Interviewer: What is the target, and where is its site?

Designer: It is an SH3 domain-containing protein from Streptomyces, possibly a single domain of it. The site spans strands, loops and a little helix. Every structure and change in binding described here is computed, not measured.

Interviewer: The target reads: MKFTKRISAVAATTALLAGLGGTVGATSASAAGPCDRPSVTNNSSAYGYFLGDYHLKTAPAAECGNVASVKKGAKFYVWCAVENYYGHVWVYGRLDGTNTKGWESGDNVSYESGSLKHC

The starting binder, a nanobody numbered sequentially along its chain, reads: EVQLLESGGGEVQPGGSLRLSCAASGFFLIAYLMSWYRQAPGKQREWVSTISFDERTYYAESVKGRFTISRDNAKNTLYLQMSSLRAEDTAVYYCAKSGQNGYDDESAVSSWGQGTLVTVKP

The two are predicted to dock like this:
């Protein structure tokens, strides 16, 4: 039988462990959670379209607050991507025709053009 | 529509090199665990290599030091540079798009390419 090794998604564990070998360096007392907001940079030339009806989120996880409703086929300019608290890739960007910005799961946006980069 | 298209397979002598490519469309390649698998005739498909979002790379023990996985995000293309090829590397090589768990977990693969044949002459 094949033994499967999983990529760890427990980012909170690394944020809570100060002083251990291989731990996050100067870890502060701030709690890391799924709705902590990463720094963002518009460093991509990428765009795509929503694959369904979703919500843009205030942070890179489904349980976080909503910024806006989006419709299948709406164009999304993708600025950058992160791996979230759970180890899932989320993208930050702007809705075409608006100044509305937010987070969306990488699974919910098609690739149409450009290069997506890390935040 | 998700598509994965492998190329670069062919015949090679033992000790030779090949570079496989996998052109991806319909999704951002960087957003997924991207892997190479291979299947020799009459064998089960086996994991070869994986590259993650942050470009961490993972290799099956049988290919460590000989194979290098990489990607070009501007071209949305995955690569496998193979060197020091051996007869046992003969297989159909598949590009795979995986979910975000398990770098060698075939059950997490959501999309497969059609494969490209690599033949290392005995």
């Amino acid at each position: 039988m094949k033994f499967t090794k999983r990529i760890s998604a427990v980012a909170a564990t690394t944020a809570l462990l100060a002083g251990l070998g291989g731990t996050v360096g100067a870890t502060s007392a701030s709690a890391a959670g799924p709705c902590d907001r990463p720094s963002v940079t518009n460093n991509s030339s990428a765009y795509g379209y929503f694959l369904g009806d979703y919500h843009l989120k205030t942070a890179p996880a489904a349980e976080c607050g909503n910024v806006a409703s989006v419709k299948k086929g709406a164009k999304f300019y993708v600025w950058c991507a992160v791996e979230n608290y759970y180890g899932h890739v989320w993208v930050y960007g702007r809705l075409d025709g608006t100044n509305t910005k937010g987070w969306e799961s990488g699974d919910n946006v098609s690739y149409e053009s450009g290069s997506l980069k890390h935040c | 529509e998700v598509q994965l298209l492998e190329s670069g397979g062919g015949e090679v002598q033992p000790g030779g090199s090949l570079r496989l490519s996998c052109a991806a469309s319909g999704f951002f390649l960087i957003a997924y665990l991207m892997s190479w698998y291979r299947q020799a005739p009459g064998k089960q498909r086996e994991w070869v290599s994986t590259i993650s979002f942050d470009e961490r790379t993972y290799y099956a023990e049988s290919v460590k030091g000989r194979f290098t996985i990489s990607r070009d995000n501007a071209k949305n293309t995955l690569y496998l540079q193979m060197s020091s090829l051996r007869a046992e590397d003969t297989a159909v090589y598949y590009c795979a798009k995986s979910g975000q768990n398990g770098y060698d977990d075939e059950s997490a693969v959501s999309s497969w390419g059609q494969g490209t044949l690599v033949t290392v002459k005995p």

The first step is Y58I+Q100E+N101G+D104N, in CDR2 and CDR3. The start has no reliable pose, so its contacts are unknown. Does predicted binding drop?

Designer: No, it holds steady, still without a dependable pose. The start remains the reference, meaning the best design so far, on which each step builds.

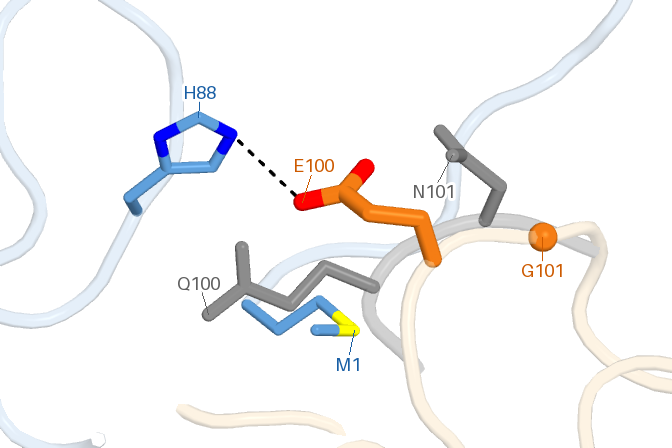
Q100E+N101G near target M1 and H88, the old binder laid onto the new pose, with old side chains gray, new ones orange and target residues blue. Only one of the repeated predictions is pictured each time, with dashes for its possible hydrogen bonds; the description keeps to bonds found in a majority of the models.

Interviewer: Is F28E+I30M+Y32K+D104E, mostly in CDR1, a predicted improvement or a regression?

Designer: Neither; it performs on par. Trading two aromatic rings for charges leaves the placement unresolved.

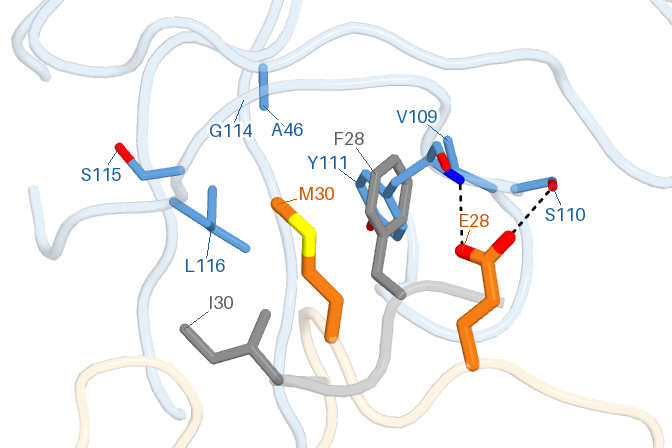
F28E+I30M near target A46, Y111 and L116.

Interviewer: With Y32N alone, would the binder be expected to hold more firmly?

Designer: No, about as firmly as before. There are no trustworthy contacts to interpret, and the reference stays.

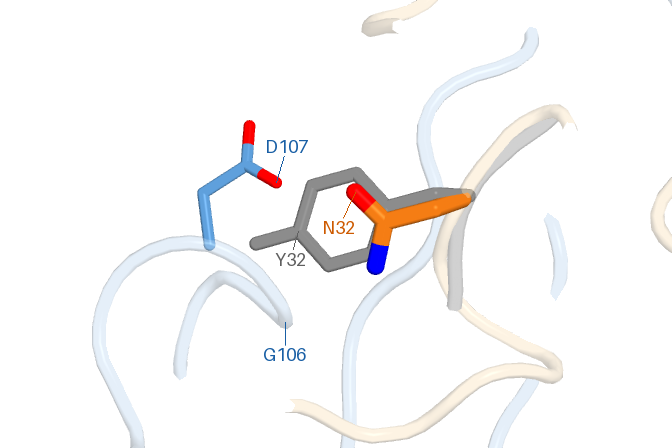
Y32N near target G106 and D107.

Interviewer: A31V enlarges a small CDR1 side chain. Is this a stronger binder?

Designer: Yes, far stronger in the prediction, and it becomes the reference. A clear pose emerges, with V31 against target V89 and G106. Valine's two extra methyl groups probably fill a small nonpolar space and help seat the loop.

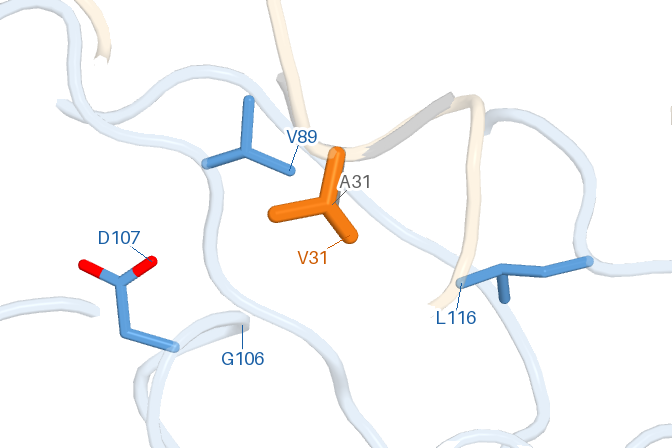
A31V near target V89, G106, D107 and L116.

Interviewer: Take L33W+S52V+D54Y+Y103Q. L33 and S52 have no lasting contacts, D54 sits near the similarly charged target E83, and Y103 grazes target K5. Is affinity gained or lost?

Designer: Neither; predicted affinity is conserved, and the reference stays. The pose shifts, with W33 meeting target I7, Y54 target E83 and H118, and Q100 target D107. Q103 brushes target T4 and K5. Added contact apparently need not mean a better fit.

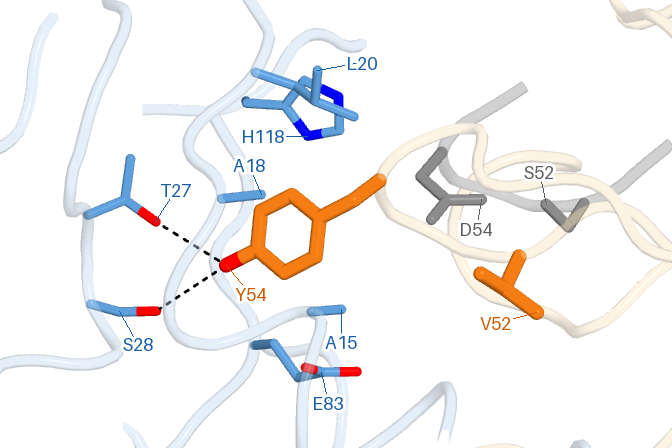
D54Y+S52V, with target residues including E83 and H118.

Interviewer: Next is F27V+F28V+V31E+Q100D. F27 skims target Y111, F28 nestles among target A46, V78, S110, Y111 and L116, and V31 meets target V89 and G106. Q100 rests on target H88 and hydrogen-bonds to the backbone of target V89. Does binding drop?

Designer: Yes, predicted binding drops sharply, and the pose becomes uncertain. Shrinking F28 or putting a charge beside target V89 could each be costly, but their effects cannot be separated here.

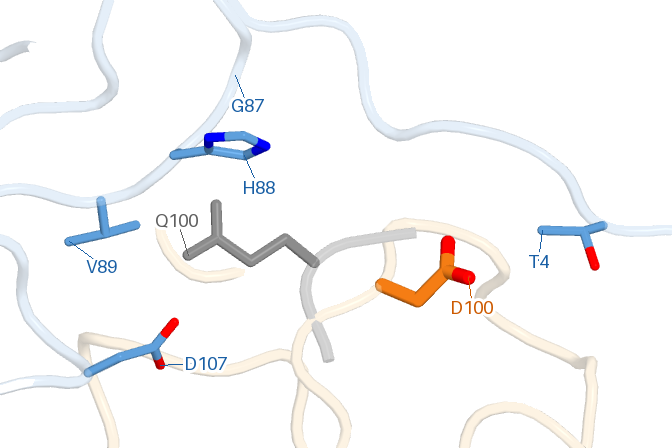
Q100D laid onto the earlier pose, near target H88, V89 and D107.

Interviewer: In E55A+N101V+G102T+Y103P, E55 starts against target H118. N101 and Y103 graze target K5, and G102 hydrogen-bonds to it backbone to backbone. Improvement or regression?

Designer: A predicted regression. All four positions lose steady contact, and F28 loses target S110. Threonine and proline may restrict the CDR3 backbone shape that allows the hydrogen bond.

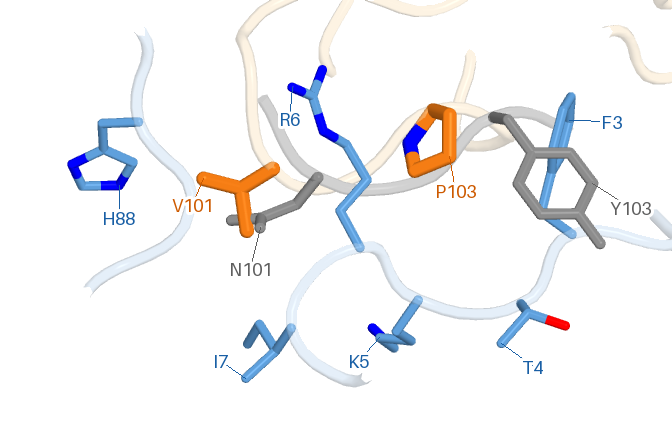
Y103P+N101V near target F3, K5 and H88.

Interviewer: Consider I30Y+Y32L+N101S+D104Y. I30 lies on target L116 and H118, and Y32 hydrogen-bonds to target D107. N101 and D104 brush target K5 and F3, respectively. Would it hold more firmly?

Designer: No, far less firmly as modelled, with no settled pose. Leucine lacks tyrosine's hydrogen-bonding hydroxyl, and a ring at 30 may be too bulky, though neither change is isolated.

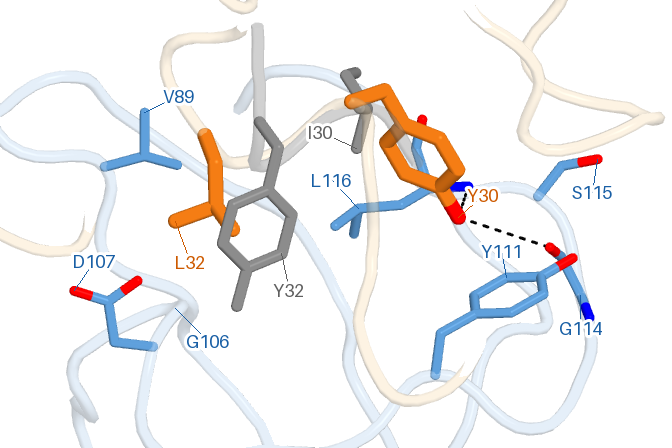
I30Y+Y32L near target D107, Y111 and L116.

Interviewer: F27L+V31A+L33F+G102A alters F27's light touch on target Y111, V31's fit against target V89 and G106, the unengaged L33, and G102, backbone-bonded to target K5. Is it stronger?

Designer: No, it is predicted to be much weaker, and its placement is unreliable. Returning to alanine at 31 is the likeliest cause, given what A31V does alone.

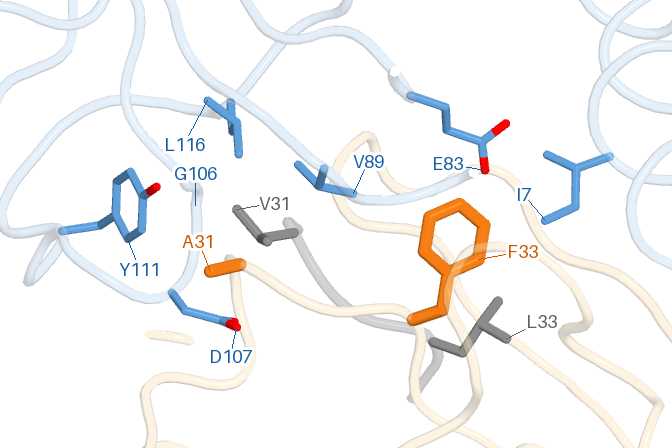
V31A+L33F near target I7, V89 and G106.

Interviewer: F53M replaces a CDR2 ring lying against target A81, V82, E83, V89 and H118, with a backbone hydrogen bond to that histidine. Does it gain or lose affinity?

Designer: It loses a great deal of predicted affinity, along with a defined pose. Methionine is also hydrophobic, so this patch seems to need the flat, rigid shape of the ring as well.

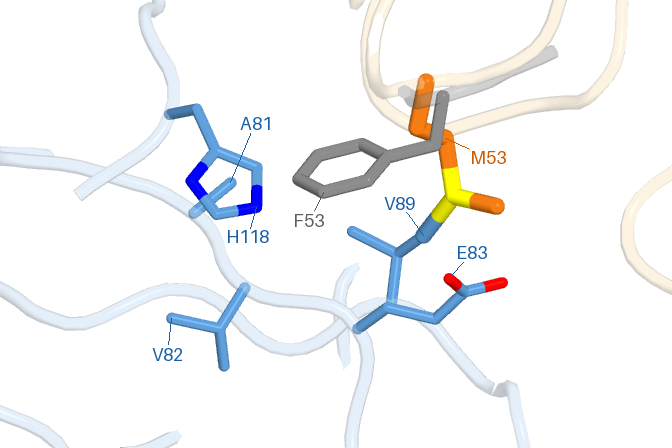
F53M near target A81, V82, E83, V89 and H118.

Interviewer: E55D shortens the CDR2 acid resting on target H118. Does binding drop?

Designer: No, predicted binding climbs, and this becomes the reference. D55 keeps the charge but only grazes target H118. A shorter side chain may be easier to accommodate, although the contacts do not explain the gain.

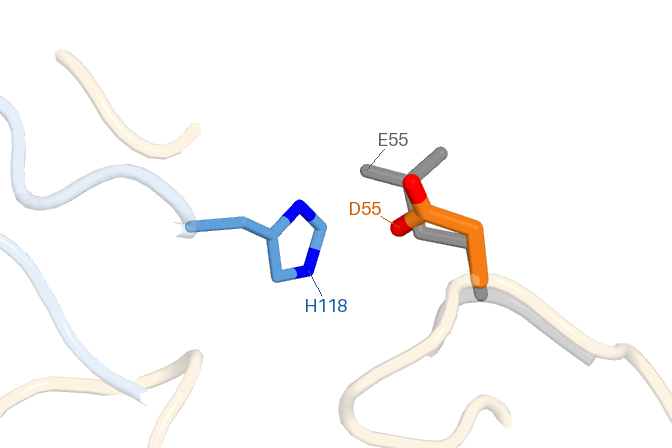
E55D near target H118.

Interviewer: Now F27Y+I30T+S52R+F53Y. F27 skims target Y111, I30 lies on target L116 and H118, S52 brushes target I7, and F53 occupies its patch. Improvement or regression?

Designer: A large predicted regression, despite new contacts: R52 forms a salt bridge with target E83, Y27 meets target L51, Q100 meets target G87, and framework A74 makes a backbone hydrogen bond to target Y111. Meanwhile Y53 loses target A81 and the backbone bond, T30 loses target H118, and F28 loses target V109. Those central losses probably outweigh the additions.

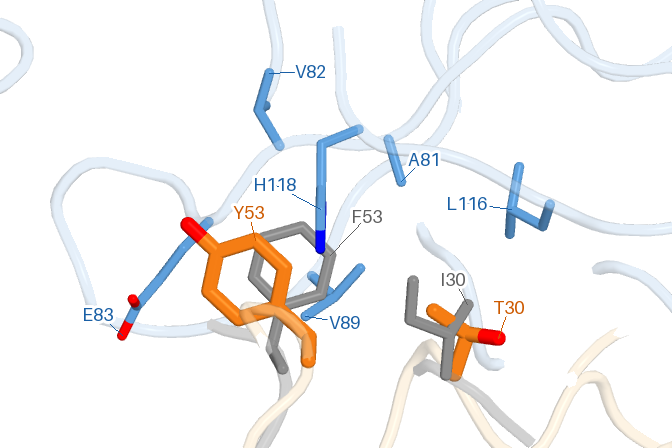
F53Y+I30T near target A81, E83, L116 and H118.

Interviewer: I30S+V31I+F53N+D105T changes the residues covering target V89, L116 and H118, plus D105, which forms a salt bridge with target K2. Would it hold more firmly?

Designer: No, the predicted hold is far weaker, with no convincing pose. Small polar residues at 30 and 53 probably give up nonpolar packing. Isoleucine at 31 cannot be judged separately.

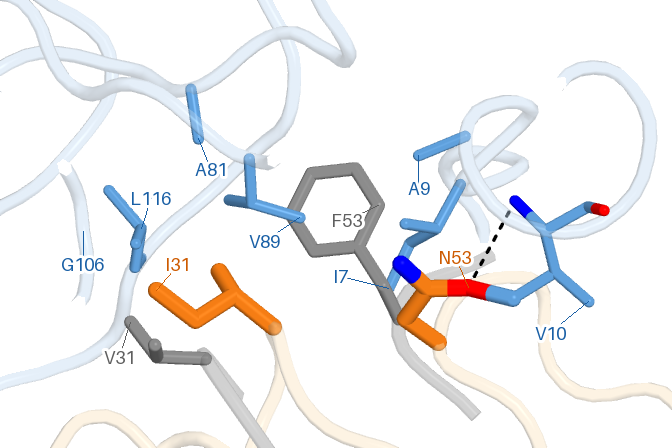
F53N+V31I near target A81, V89, G106 and L116.

Interviewer: N101Y replaces a CDR3 residue lightly touching target K5, S8, G87 and H88. Is it a stronger binder?

Designer: No, it is expected to bind about as well, so N101 stays. Y101 leans on target H88 and D104 gains target T4, but these contacts seem to add little.

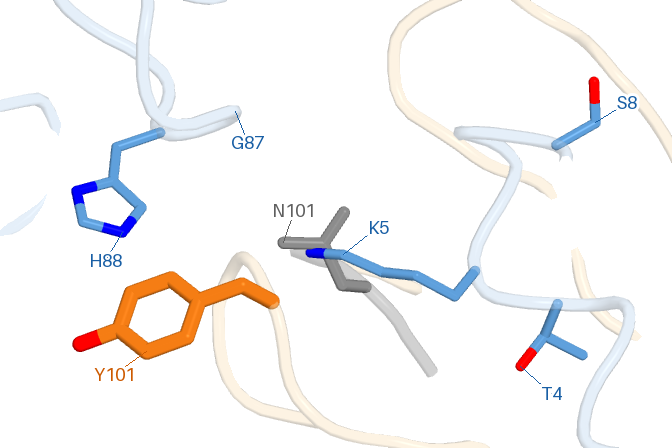
N101Y near target T4, K5 and H88.

Interviewer: F53H puts a different ring where phenylalanine spans target A81, V82, E83, V89 and H118. Is affinity gained or lost?

Designer: Much of the computed affinity is lost. H53 adds a hydrogen bond to target E83 and keeps the backbone bond, but leaves target A81 and V82. A smaller, more polar ring apparently covers this surface poorly.

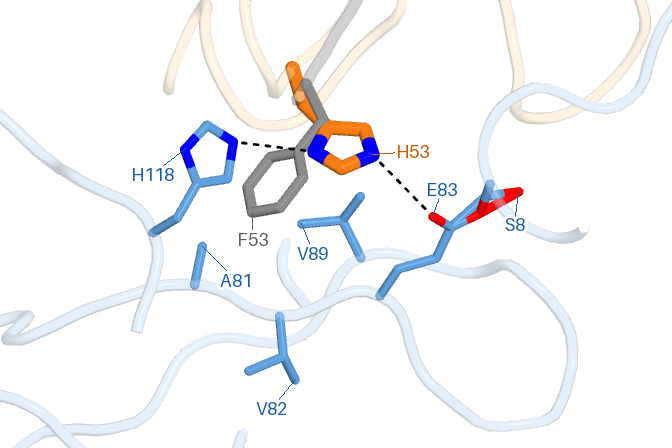
F53H near target A81, V82, E83 and H118.

Interviewer: In L29V+S52N+D54S+S98A, L29 and S98 have no lasting contacts, S52 brushes target I7, and D54 grazes target H118. Does binding drop?

Designer: No, it climbs in the prediction, and all four changes enter the reference. S54 lightly touches target E83 and H118, while the others make no steady contact. Removing a negative charge near target E83 may help, but the earlier step containing D54Y also removes it without a gain. Loop shape could matter too, and no single change earns the credit.

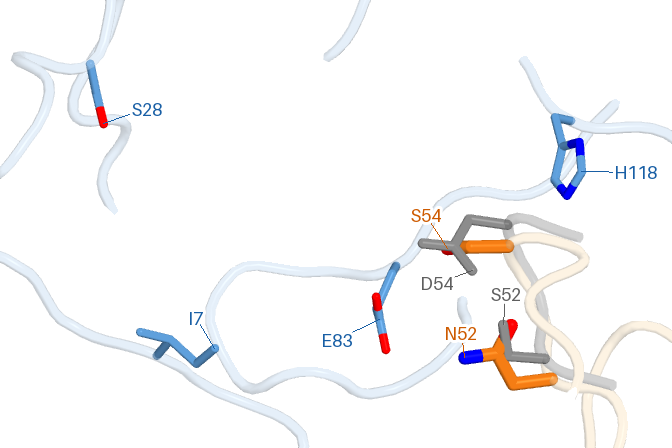
D54S+S52N near target I7, E83 and H118.

Interviewer: N101Y comes up on this reference, where N101 has no stable contact. Improvement or regression?

Designer: A predicted regression. The pose shifts, Y101 merely skims target H88, and D104 meets target F3. The same change is neutral on the previous reference, so its effect seems to depend on the surrounding loops.

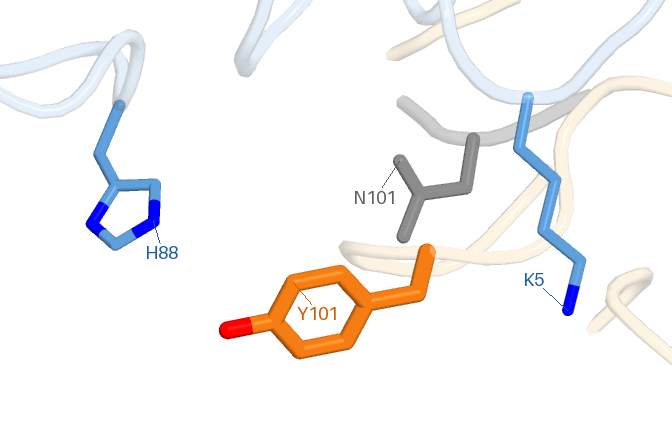
N101Y near target K5 and H88.

Interviewer: F28D replaces the CDR1 ring among target A46, V78, V109, S110, Y111 and L116. Would the binder hold more firmly?

Designer: No, far less firmly by prediction, and no reliable pose remains. A short, charged side chain probably leaves this largely hydrophobic hollow unfilled and is costly to bury.

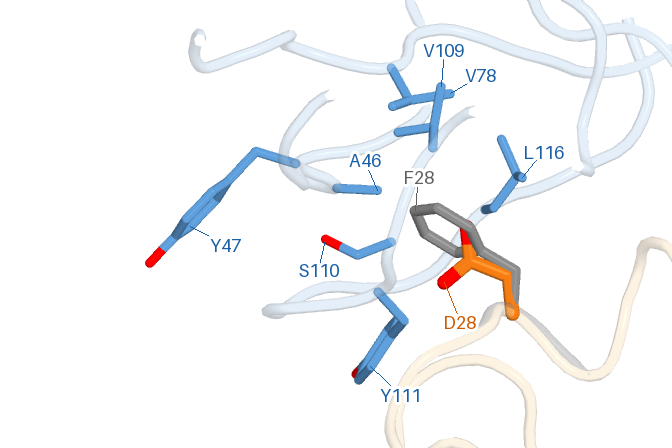
F28D laid onto the earlier pose, near target A46, V78, Y111 and L116.

Interviewer: Which design comes out best overall?

Designer: The one carrying L29V+A31V+S52N+D54S+E55D+S98A. It has a confidently modelled interface and is predicted to bind far better than the start. It reads: EVQLLESGGGEVQPGGSLRLSCAASGFFVIVYLMSWYRQAPGKQREWVSTINFSDRTYYAESVKGRFTISRDNAKNTLYLQMSSLRAEDTAVYYCAKAGQNGYDDESAVSSWGQGTLVTVKP

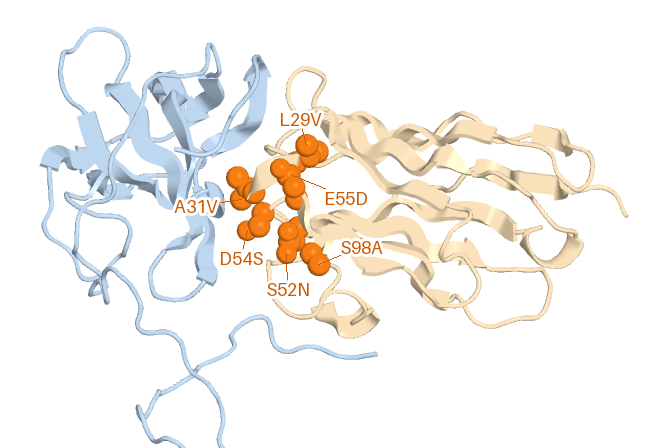
The whole final complex, target pale blue and binder pale orange, with side chains that differ from the start as orange spheres.

Interviewer: What does this target want from a binder?

Designer: The predictions favor two phenylalanine anchors: F28 among target V78, V109, Y111 and L116, and F53 across target A81, V82, E83, V89 and H118. They also favor valine over alanine at 31, against target V89 and G106.

Around these, I30 lies along target L116, K117 and H118, and Y32 hydrogen-bonds to target D107. Framework N76 meets target Y111, Q100 target V89, and Y103 target F3, though the separate worth of these supporting contacts is unknown. In CDR2, aspartate is favored over glutamate at 55, while N52 and S54 are supported only as part of a group.

The predictions argue against aspartate at 28 and against even close substitutes at 53: methionine and histidine each fare badly alone, and tyrosine does in combination. Above all, they favor preserving snug nonpolar packing over trading it for an extra hydrogen bond or salt bridge.